# Nanobody substitutions at a helix and loop of an AMP-binding enzyme domain

## The site

The site posed a problem of mixed chemistry. Acidic side chains, which are costly to bury without a polar partner, lay beside small nonpolar patches and exposed backbone on a surface of helix, loop and strand. The target was an AMP-binding enzyme C-terminal domain-containing protein from Acinetobacter Taxon 24D, and the binder was a 118-residue nanobody.

Target sequence: MYPNEIEAILAEHPDVIEAAVIGIPDEHTEESLKAFITSSNPNLSSDHMIKHCKENLTAYKVPKFIEILNGLPKSTVGKILQTELRQRE

Starting nanobody: QVQLVESGGGLVQAGGSLRLSCVVSGSVSRRNAMGWYRQAPGKQRELVAAITSRGKTFYVDSVKGRFTISKDNAKKTVYLQMNSLKPEDTADYFCNLKQIGGGFKFVWGQGTQVTVSS

The two are predicted to dock like this:
């Protein structure tokens, strides 16, 4: 439910080309959120994107981690493969 | 299908002002971002300013305080007000639409030339 909203906020940043948000296990109580993005700006950092999220989302929706990749895994029809992103964890 | 048409470019002396317009035709996703990019001869296309459907704005440092991006949802138009123009602002200016939802789709306009003489 939250992943689509968070992905949309990430995509609003002009340097973001693609974004995907997944839940990852949290050692305390609940799933934590991790975002994966690709960027047109090699100088964009995870800290820039966390700040962007904090400015645009309520605190509990801000991803705990943001990873910047060269590309996101996709199916033959171009859908981002969340299962492959989960396997990175 | 969505199309973008820019206007308002031209020749202006340094220190002058221009207002660029970008009219959107077609249906646009509720979540989107629109922006202005520019490309000078021999250079890569670069972001100038962007505005989201929620009204959040972004500017490249070199235009902060001089350029203002805005939109009129009723007219389906995005504007770039360019004040205190400098010769280094000379470029082709392109409107861009990023549609957000189910995947990202980008649409570009044809461009409008801005020439700033000293």
């Amino acid at each position: 439910m939250y992943p689509n909203e968070i992905e949309a906020i990430l995509a609003e940043h002009p340097d973001v080309i693609e974004a995907a948000v997944i839940g990852i296990p949290d050692e305390h109580t609940e799933e934590s959120l991790k975002a994966f993005i690709t960027s047109s700006n090699p100088n964009l950092s995870s800290d820039h994107m966390i700040k962007h999220c904090k400015e645009n989302l309520t605190a509990y929706k801000v991803p705990k981690f943001i990873e910047i990749l060269n590309g996101l895994p996709k199916s033959t029809v171009g859908k981002i493969l969340q299962t492959e992103l989960r396997q990175r964890e | 299908q969505v199309q973008l048409v820019e206007s308002g470019g031209g020749l202006v002396q340094a220190g002058g002002s221009l207002r660029l317009s970008c009219v959107v035709s077609g249906s646009v996703s509720r979540r989107n971002a629109m922006g202005w990019y520019r490309q000078a001869p021999g250079k890569q296309r670069e972001l100038v300013a962007a505005i989201t459907s929620r009204g959040k704005t972004f500017y490249v440092d070199s235009v902060k305080g001089r350029f203002t991006i805005s939109k009129d949802n009723a007219k389906k138009t995005v504007y770039l007000q360019m004040n205190s123009l400098k010769p280094e602002d000379t470029a082709d200016y392109f409107c861009n639409l990023k549609q957000i939802g189910g995947g990202f789709k980008f649409v570009w306009g044809q461009g409008t030339q801005v020439t700033v003489s000293s």

All structures and binding outcomes were computational predictions, and none was measured. Each step modified the best design so far, called the incumbent, and was compared with it. Numbering is sequential along each chain and follows no antibody scheme. Residues belong to the binder unless identified as the target's.

## The helix face and its flanks

Step 1 was Lys56Asn/Phe104Ile. Lys56, in CDR2, had formed a salt bridge with target Glu55, while Phe104, in CDR3, lay against target Ala11, Ile17, Glu18 and Ala19. Predicted binding was stronger, and the variant became the incumbent. The binder's Asn56 hydrogen-bonded to the target's Asn56, Ile104 kept only target Ala11, and Phe58 lost target His52. Pairing two amides may have helped, but the reduced packing did not explain a gain, and neither substitution was tested alone.

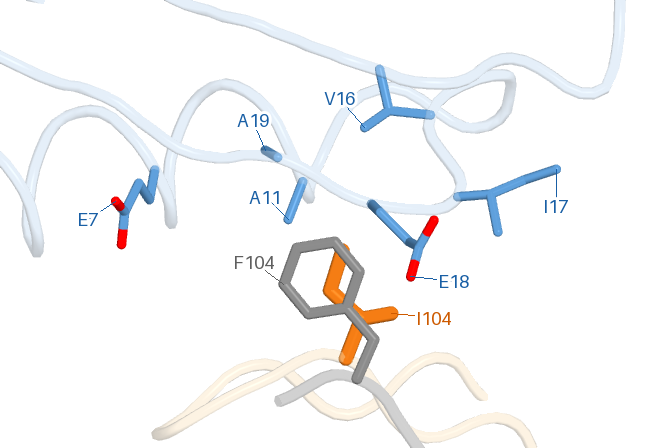
Phe104Ile, with the old side chain in gray, the new one in orange and target residues including Ala11, Ile17 and Glu18 in blue. The close-ups each come from a single predicted structure, whose polar contacts are dashed; the discussion ignores those that don't recur across predictions.

Step 2 introduced Arg31Tyr/Ile100Val. Arg31, in CDR1, had rested on target Ala8 and paired its charge with target Glu12, and Ile100, in CDR3, had covered target Ala8, Ala11 and Glu12. The calculation strongly disfavored the pair. No reliable pose emerged, but losing a charge and a carbon at the same helix face could have undermined both polar and nonpolar contact.

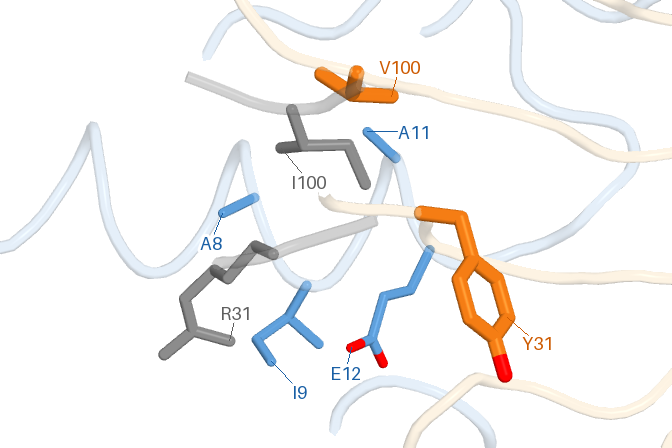
Arg31Tyr/Ile100Val near target Ala8, Ile9, Ala11 and Glu12.

In step 3, Arg31Phe/Ala33Gln replaced the same arginine along with an alanine that only grazed target Glu12. Predicted binding was essentially unchanged, so the incumbent stayed. Phe31 lay on target Ala8, Ile9 and Glu12, and Gln33 reached target Glu12 and Pro14. Ser53 and the backbone of Asn32 gained hydrogen bonds to that glutamate. These additions plausibly offset the lost salt bridge.

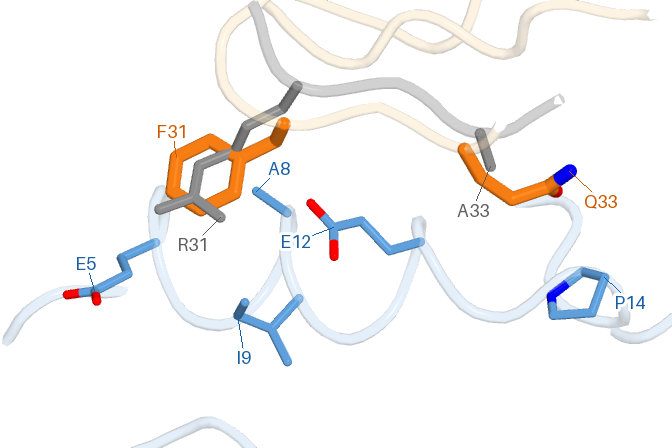
Arg31Phe/Ala33Gln beside target Ala8, Ile9, Glu12 and Pro14.

Step 4 combined Lys98His/Ile104Leu in CDR3. Lys98 had hydrogen-bonded to the backbone of target Ala11, His13 and Val16, and Ile104 had touched target Ala11. The variant was far inferior by the score and could not be placed with confidence. A lysine ammonium group can serve several carbonyls at a helix end, an arrangement that the shorter, mostly neutral histidine probably could not reproduce. The leucine may also have contributed.

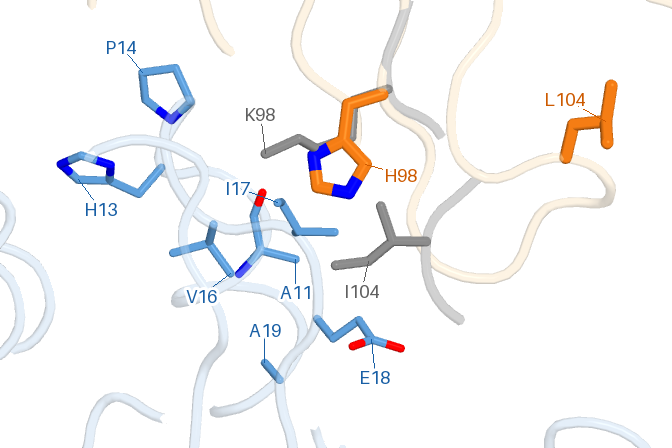
Lys98His/Ile104Leu laid onto the earlier pose, with target Ala11, His13, Val16 and Ile17.

Phe58Val/Ile100Val, in step 5, shortened the CDR2 side chain lying on target His13 and Pro14 and the isoleucine on the target helix. Predicted binding was much weaker, with no dependable binding geometry. The valines may have been too short to fill these nonpolar contacts. Ile100Val had also appeared in step 2, which raised suspicion of it without isolating it.

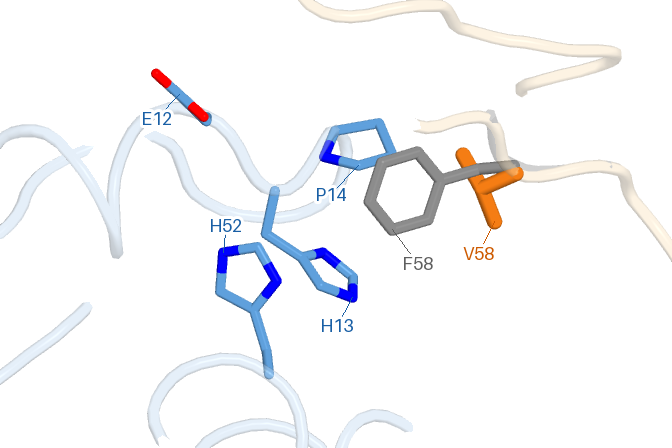
Phe58Val laid onto the earlier pose, near target His13, Pro14 and His52.

## Around target Glu12

Step 6 made Thr52Val/Gly102Ser. Thr52, in CDR2, had sat against target Glu12, whereas Gly102, in CDR3, had no persistent target contact. The calculation strongly favored this variant, which replaced the incumbent. Val52 kept the threonine's contact and Ser102 gained none, but the Arg54 salt bridge to target Glu12 and the Phe58 contact with target His52 reappeared. Valine might have suited the glutamate's methylene groups, or serine might have restrained the loop. The local contacts did not settle the cause.

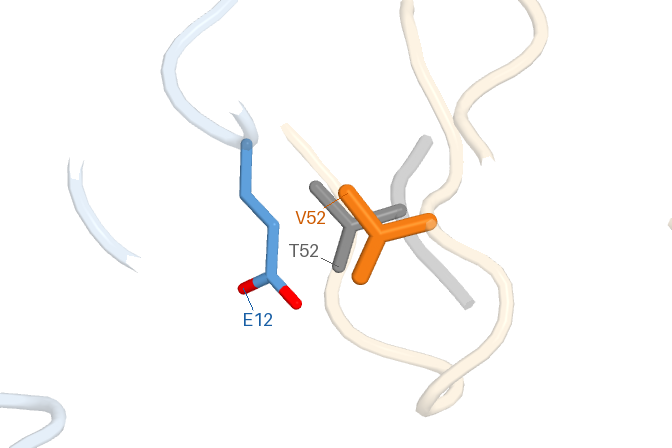
Thr52Val next to target Glu12.

Step 7 tested Arg54Thr/Ile104Leu. Arg54 had packed and formed a salt bridge with target Glu12 while hydrogen-bonding to target Asn56, and Ile104 by then touched target Ala11 and Glu18. Predicted binding became far weaker. Thr54 still bonded to target Asn56 but left the glutamate, and Leu104 shifted to target Ile17, which Phe106 lost. New contacts from Arg31, Ala33 and Ser53 to the target helix did not compensate. The missing charge pair was a likely cause, although Ile104Leu had also accompanied the loss in step 4.

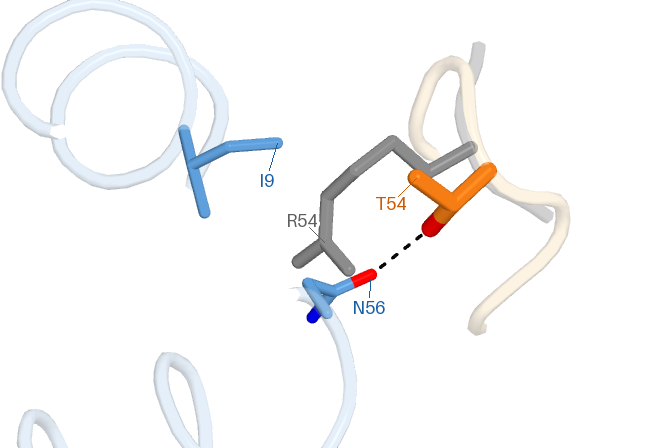
Arg54Thr, with the old binder laid onto the new pose, near target Ile9 and Asn56.

Step 8 was the single substitution Ala33Val, at a CDR1 position that lacked a consistent contact. The result was superior by the score and was carried forward. Val33 packed against target Glu12, as Arg31 now did too, while Phe58 lost target His52. The added methyl groups probably filled space beside the glutamate without displacing its charged partners.

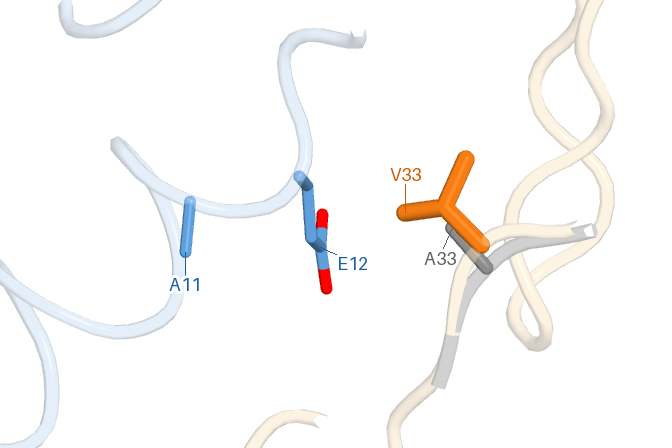
Ala33Val beside target Ala11 and Glu12.

In step 9, Val52Thr/Lys105Ser restored the original residue against target Glu12 and replaced a CDR3 lysine that had no lasting contact. The calculation showed no real preference, and the incumbent was retained. Thr52 packed as valine had, and Ser105 stayed clear of the target. Position 52 therefore appeared to accept either similarly shaped side chain, which cautioned against crediting step 6 to valine alone.

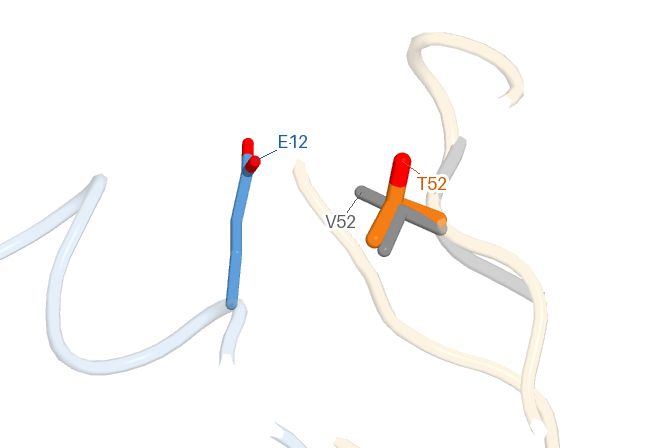
Val52Thr against target Glu12.

## The target helix and the Pro14 loop

Step 10, Arg54Tyr/Ile100Phe, put aromatic rings in place of the arginine linking target Glu12 and Asn56 and the isoleucine over target Ala8, Ala11 and Glu12. It proved far inferior by the score. The pose was too uncertain to assign contacts. Tyrosine could not supply the positive charge, and phenylalanine may have crowded the helix.

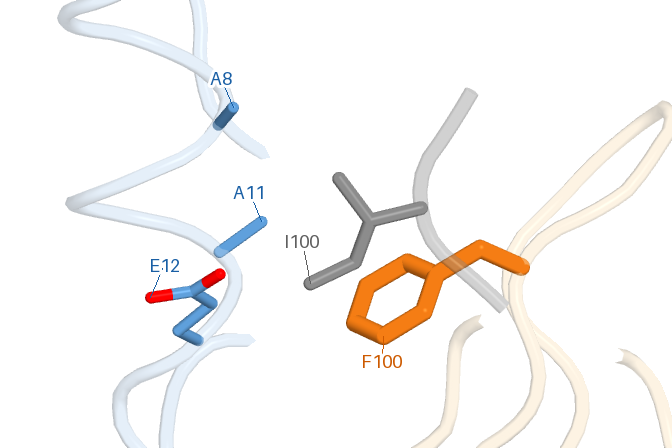
Ile100Phe over target Ala8, Ala11 and Glu12.

Step 11 examined Ile100Leu alone, exchanging that isoleucine for its isomer. Predicted binding was weaker. Leu100 kept target Ala11 and Glu12 but missed target Ala8. Arg31 also stopped packing on the glutamate, although Phe58 regained target His52. Because size and hydrophobicity hardly changed, shape was the probable cause, with branching near the backbone fitting the helix better.

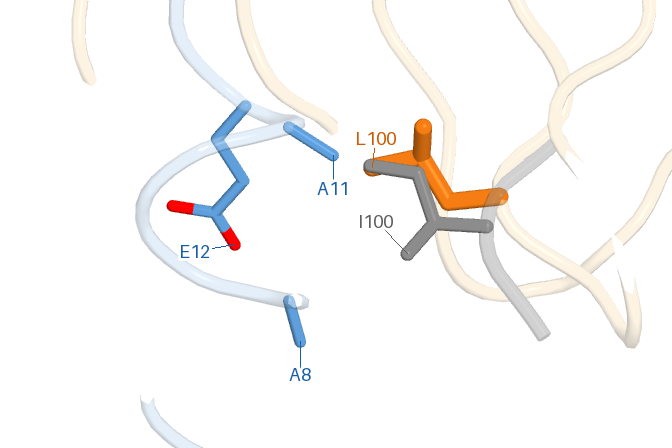
Ile100Leu at target Ala8, Ala11 and Glu12.

Arg31Trp/Phe58Met followed in step 12. Arg31 had engaged target Ala8 and Glu12, salt bridge included, and Phe58 had covered target His13 and Pro14. The pair was heavily disfavored by the calculation. Met58 preserved the loop contacts, but Trp31 found no stable place on the target. Unlike in step 3, nothing replaced the arginine's interactions, which may explain the difference. Flexible methionine may also have matched proline less well than a flat ring.

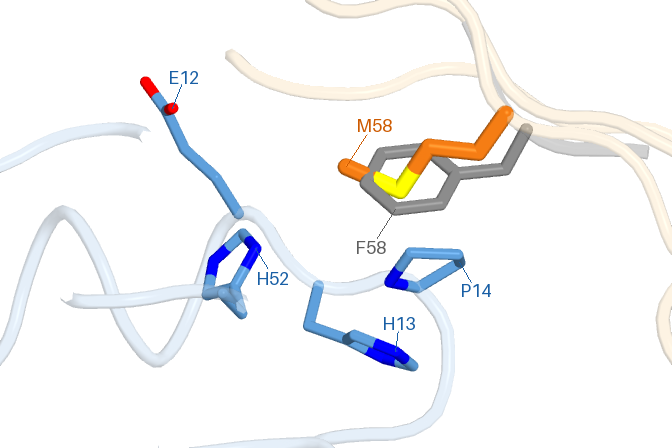
Phe58Met near target His13, Pro14 and His52.

Step 13 changed only one residue, Ala50Gln, where the alanine's methyl group had met target Pro14. Predicted binding was much weaker. Gln50 still touched the proline and added a hydrogen bond to the backbone of target Glu12, but Phe58 lost target His13 and Arg31 lost its packing on the glutamate. The longer side chain apparently disturbed a close fit, costing more than its hydrogen bond returned.

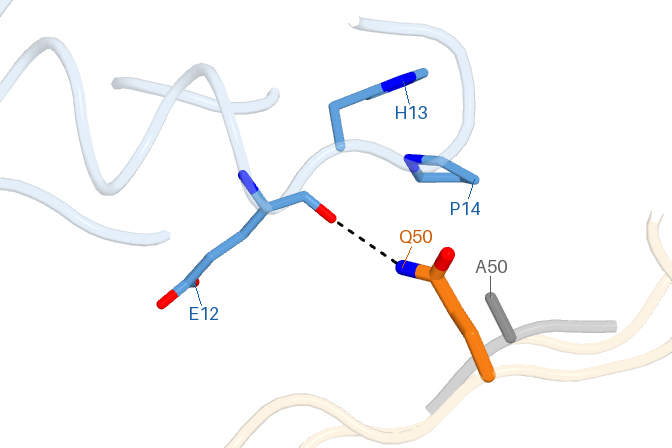
Ala50Gln with target Glu12, His13 and Pro14.

Step 14 applied Arg31Lys/Ile100Arg to the two residues sharing target Ala8 and Glu12, with the isoleucine also covering target Ala11. By the score, the variant was markedly inferior, and its placement was unresolved. Extra positive charge near an acidic helix was thus insufficient. Arg100 probably put a long, charged group where compact nonpolar packing was needed, though the effect of Lys31 could not be separated.

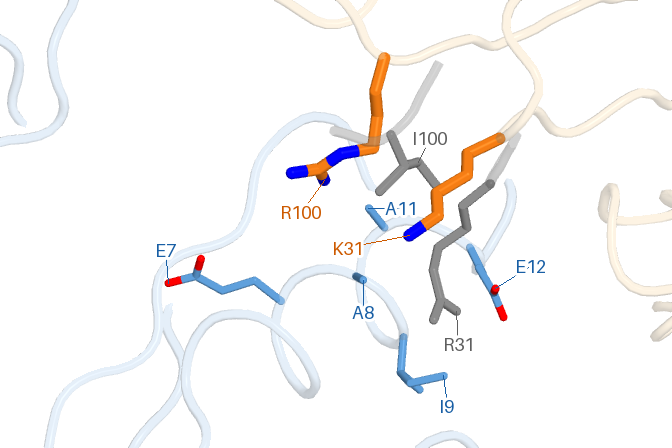
Arg31Lys/Ile100Arg near target Glu7, Ala8, Ala11 and Glu12.

Step 15 paired Arg54Tyr/Phe58Tyr. The arginine had bonded to target Glu12 and Asn56, and the phenylalanine had rested on target His13 and Pro14. The calculation disfavored the change. Tyr54 only brushed the glutamate, while Tyr58 kept the proline, lost target His13 and hydrogen-bonded to target His52. That bond probably could not repay the loss of the arginine. The milder decline than in step 10 suggested that Phe100 had added harm there, or that Tyr58 helped here.

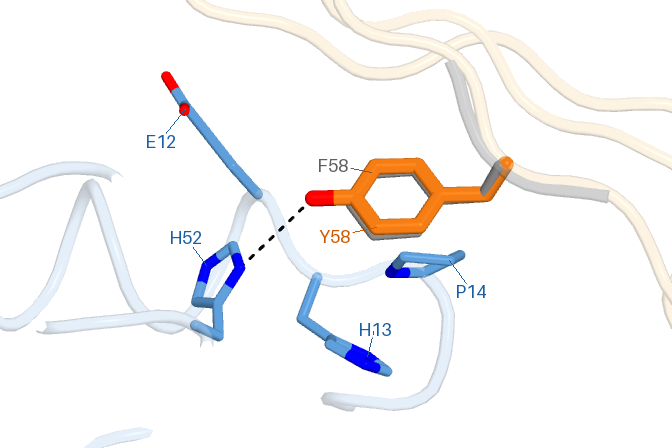
Phe58Tyr beside target His13, Pro14 and His52.

## The target strand and the CDR1 margin

In step 16, Ile104Gly/Phe106Ile altered the CDR3 residues that touched target Ala11 and Glu18, and target Ile17, respectively. Weaker binding was predicted. Neither replacement held a contact, and Arg31 lost its packing on target Glu12, although Phe58 picked up target His52. The smaller residues most likely left the strand uncovered, and glycine may have loosened the loop.

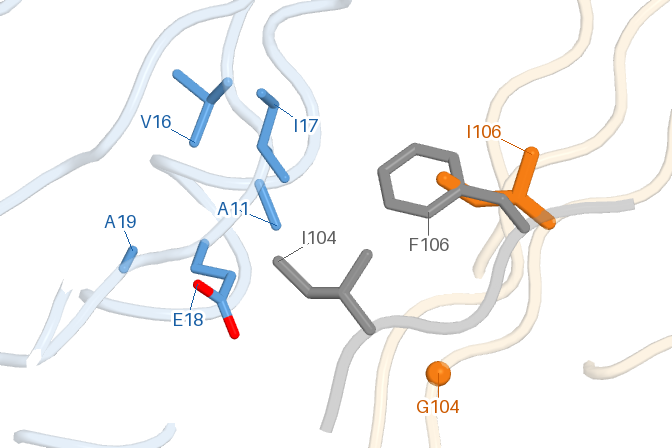
Ile104Gly/Phe106Ile along target Ala11, Ile17, Glu18 and Ala19.

Step 17 was Met34Thr, at a CDR1 residue with no regular target contact. Predicted binding stayed about level, and the substitution was not adopted. Thr34 likewise remained away from the target, consistent with a position that contributed little directly to the interface.

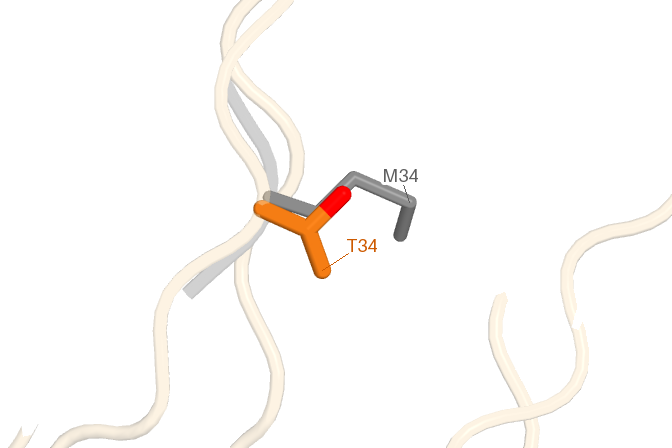
Met34Thr, with no target residue close enough to be drawn.

## What the site favored

The best design came from step 8 and carried Ala33Val/Thr52Val/Lys56Asn/Gly102Ser/Phe104Ile. Its predicted binding was far stronger than that of the starting nanobody, although the modelled interface was only moderately confident.

Final nanobody: QVQLVESGGGLVQAGGSLRLSCVVSGSVSRRNVMGWYRQAPGKQRELVAAIVSRGNTFYVDSVKGRFTISKDNAKKTVYLQMNSLKPEDTADYFCNLKQIGSGIKFVWGQGTQVTVSS

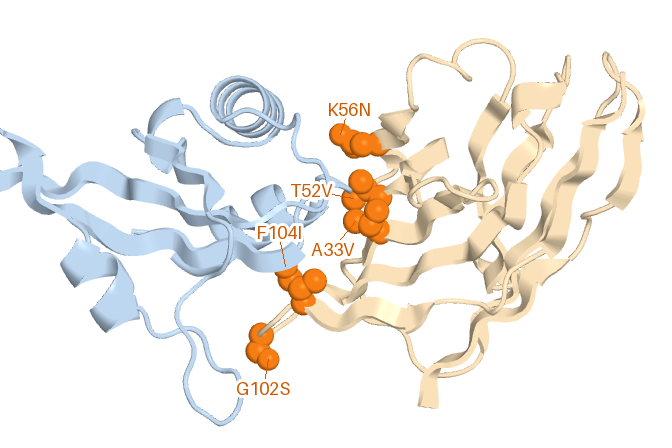
The final complex, with the target in pale blue, the binder in pale orange and side chains differing from the start as orange spheres.

The predictions favored surrounding target Glu12 with charge partners, Arg31 and Arg54, and compact side chains: valine at 33 and valine or threonine at 52. Isoleucine was the preferred residue at 100, over target Ala8 and Ala11, and Lys98 supplied hydrogen bonds to the target backbone. Target Pro14 was best served by a small Ala50 and an aromatic Phe58, alongside framework Leu47 and a backbone hydrogen bond from Tyr37. At the edges, Ile104 and Phe106 covered the target strand, and the binder's Asn56 paired with the target's Asn56.

The clearest changes to avoid, each tested alone, were glutamine at 50 and leucine at 100. Evidence from paired substitutions also argued against replacing Arg54 or Lys98, changing the size of residue 100, using leucine at 104, stripping the strand contacts, or removing Arg31 without supplying other partners for target Glu12.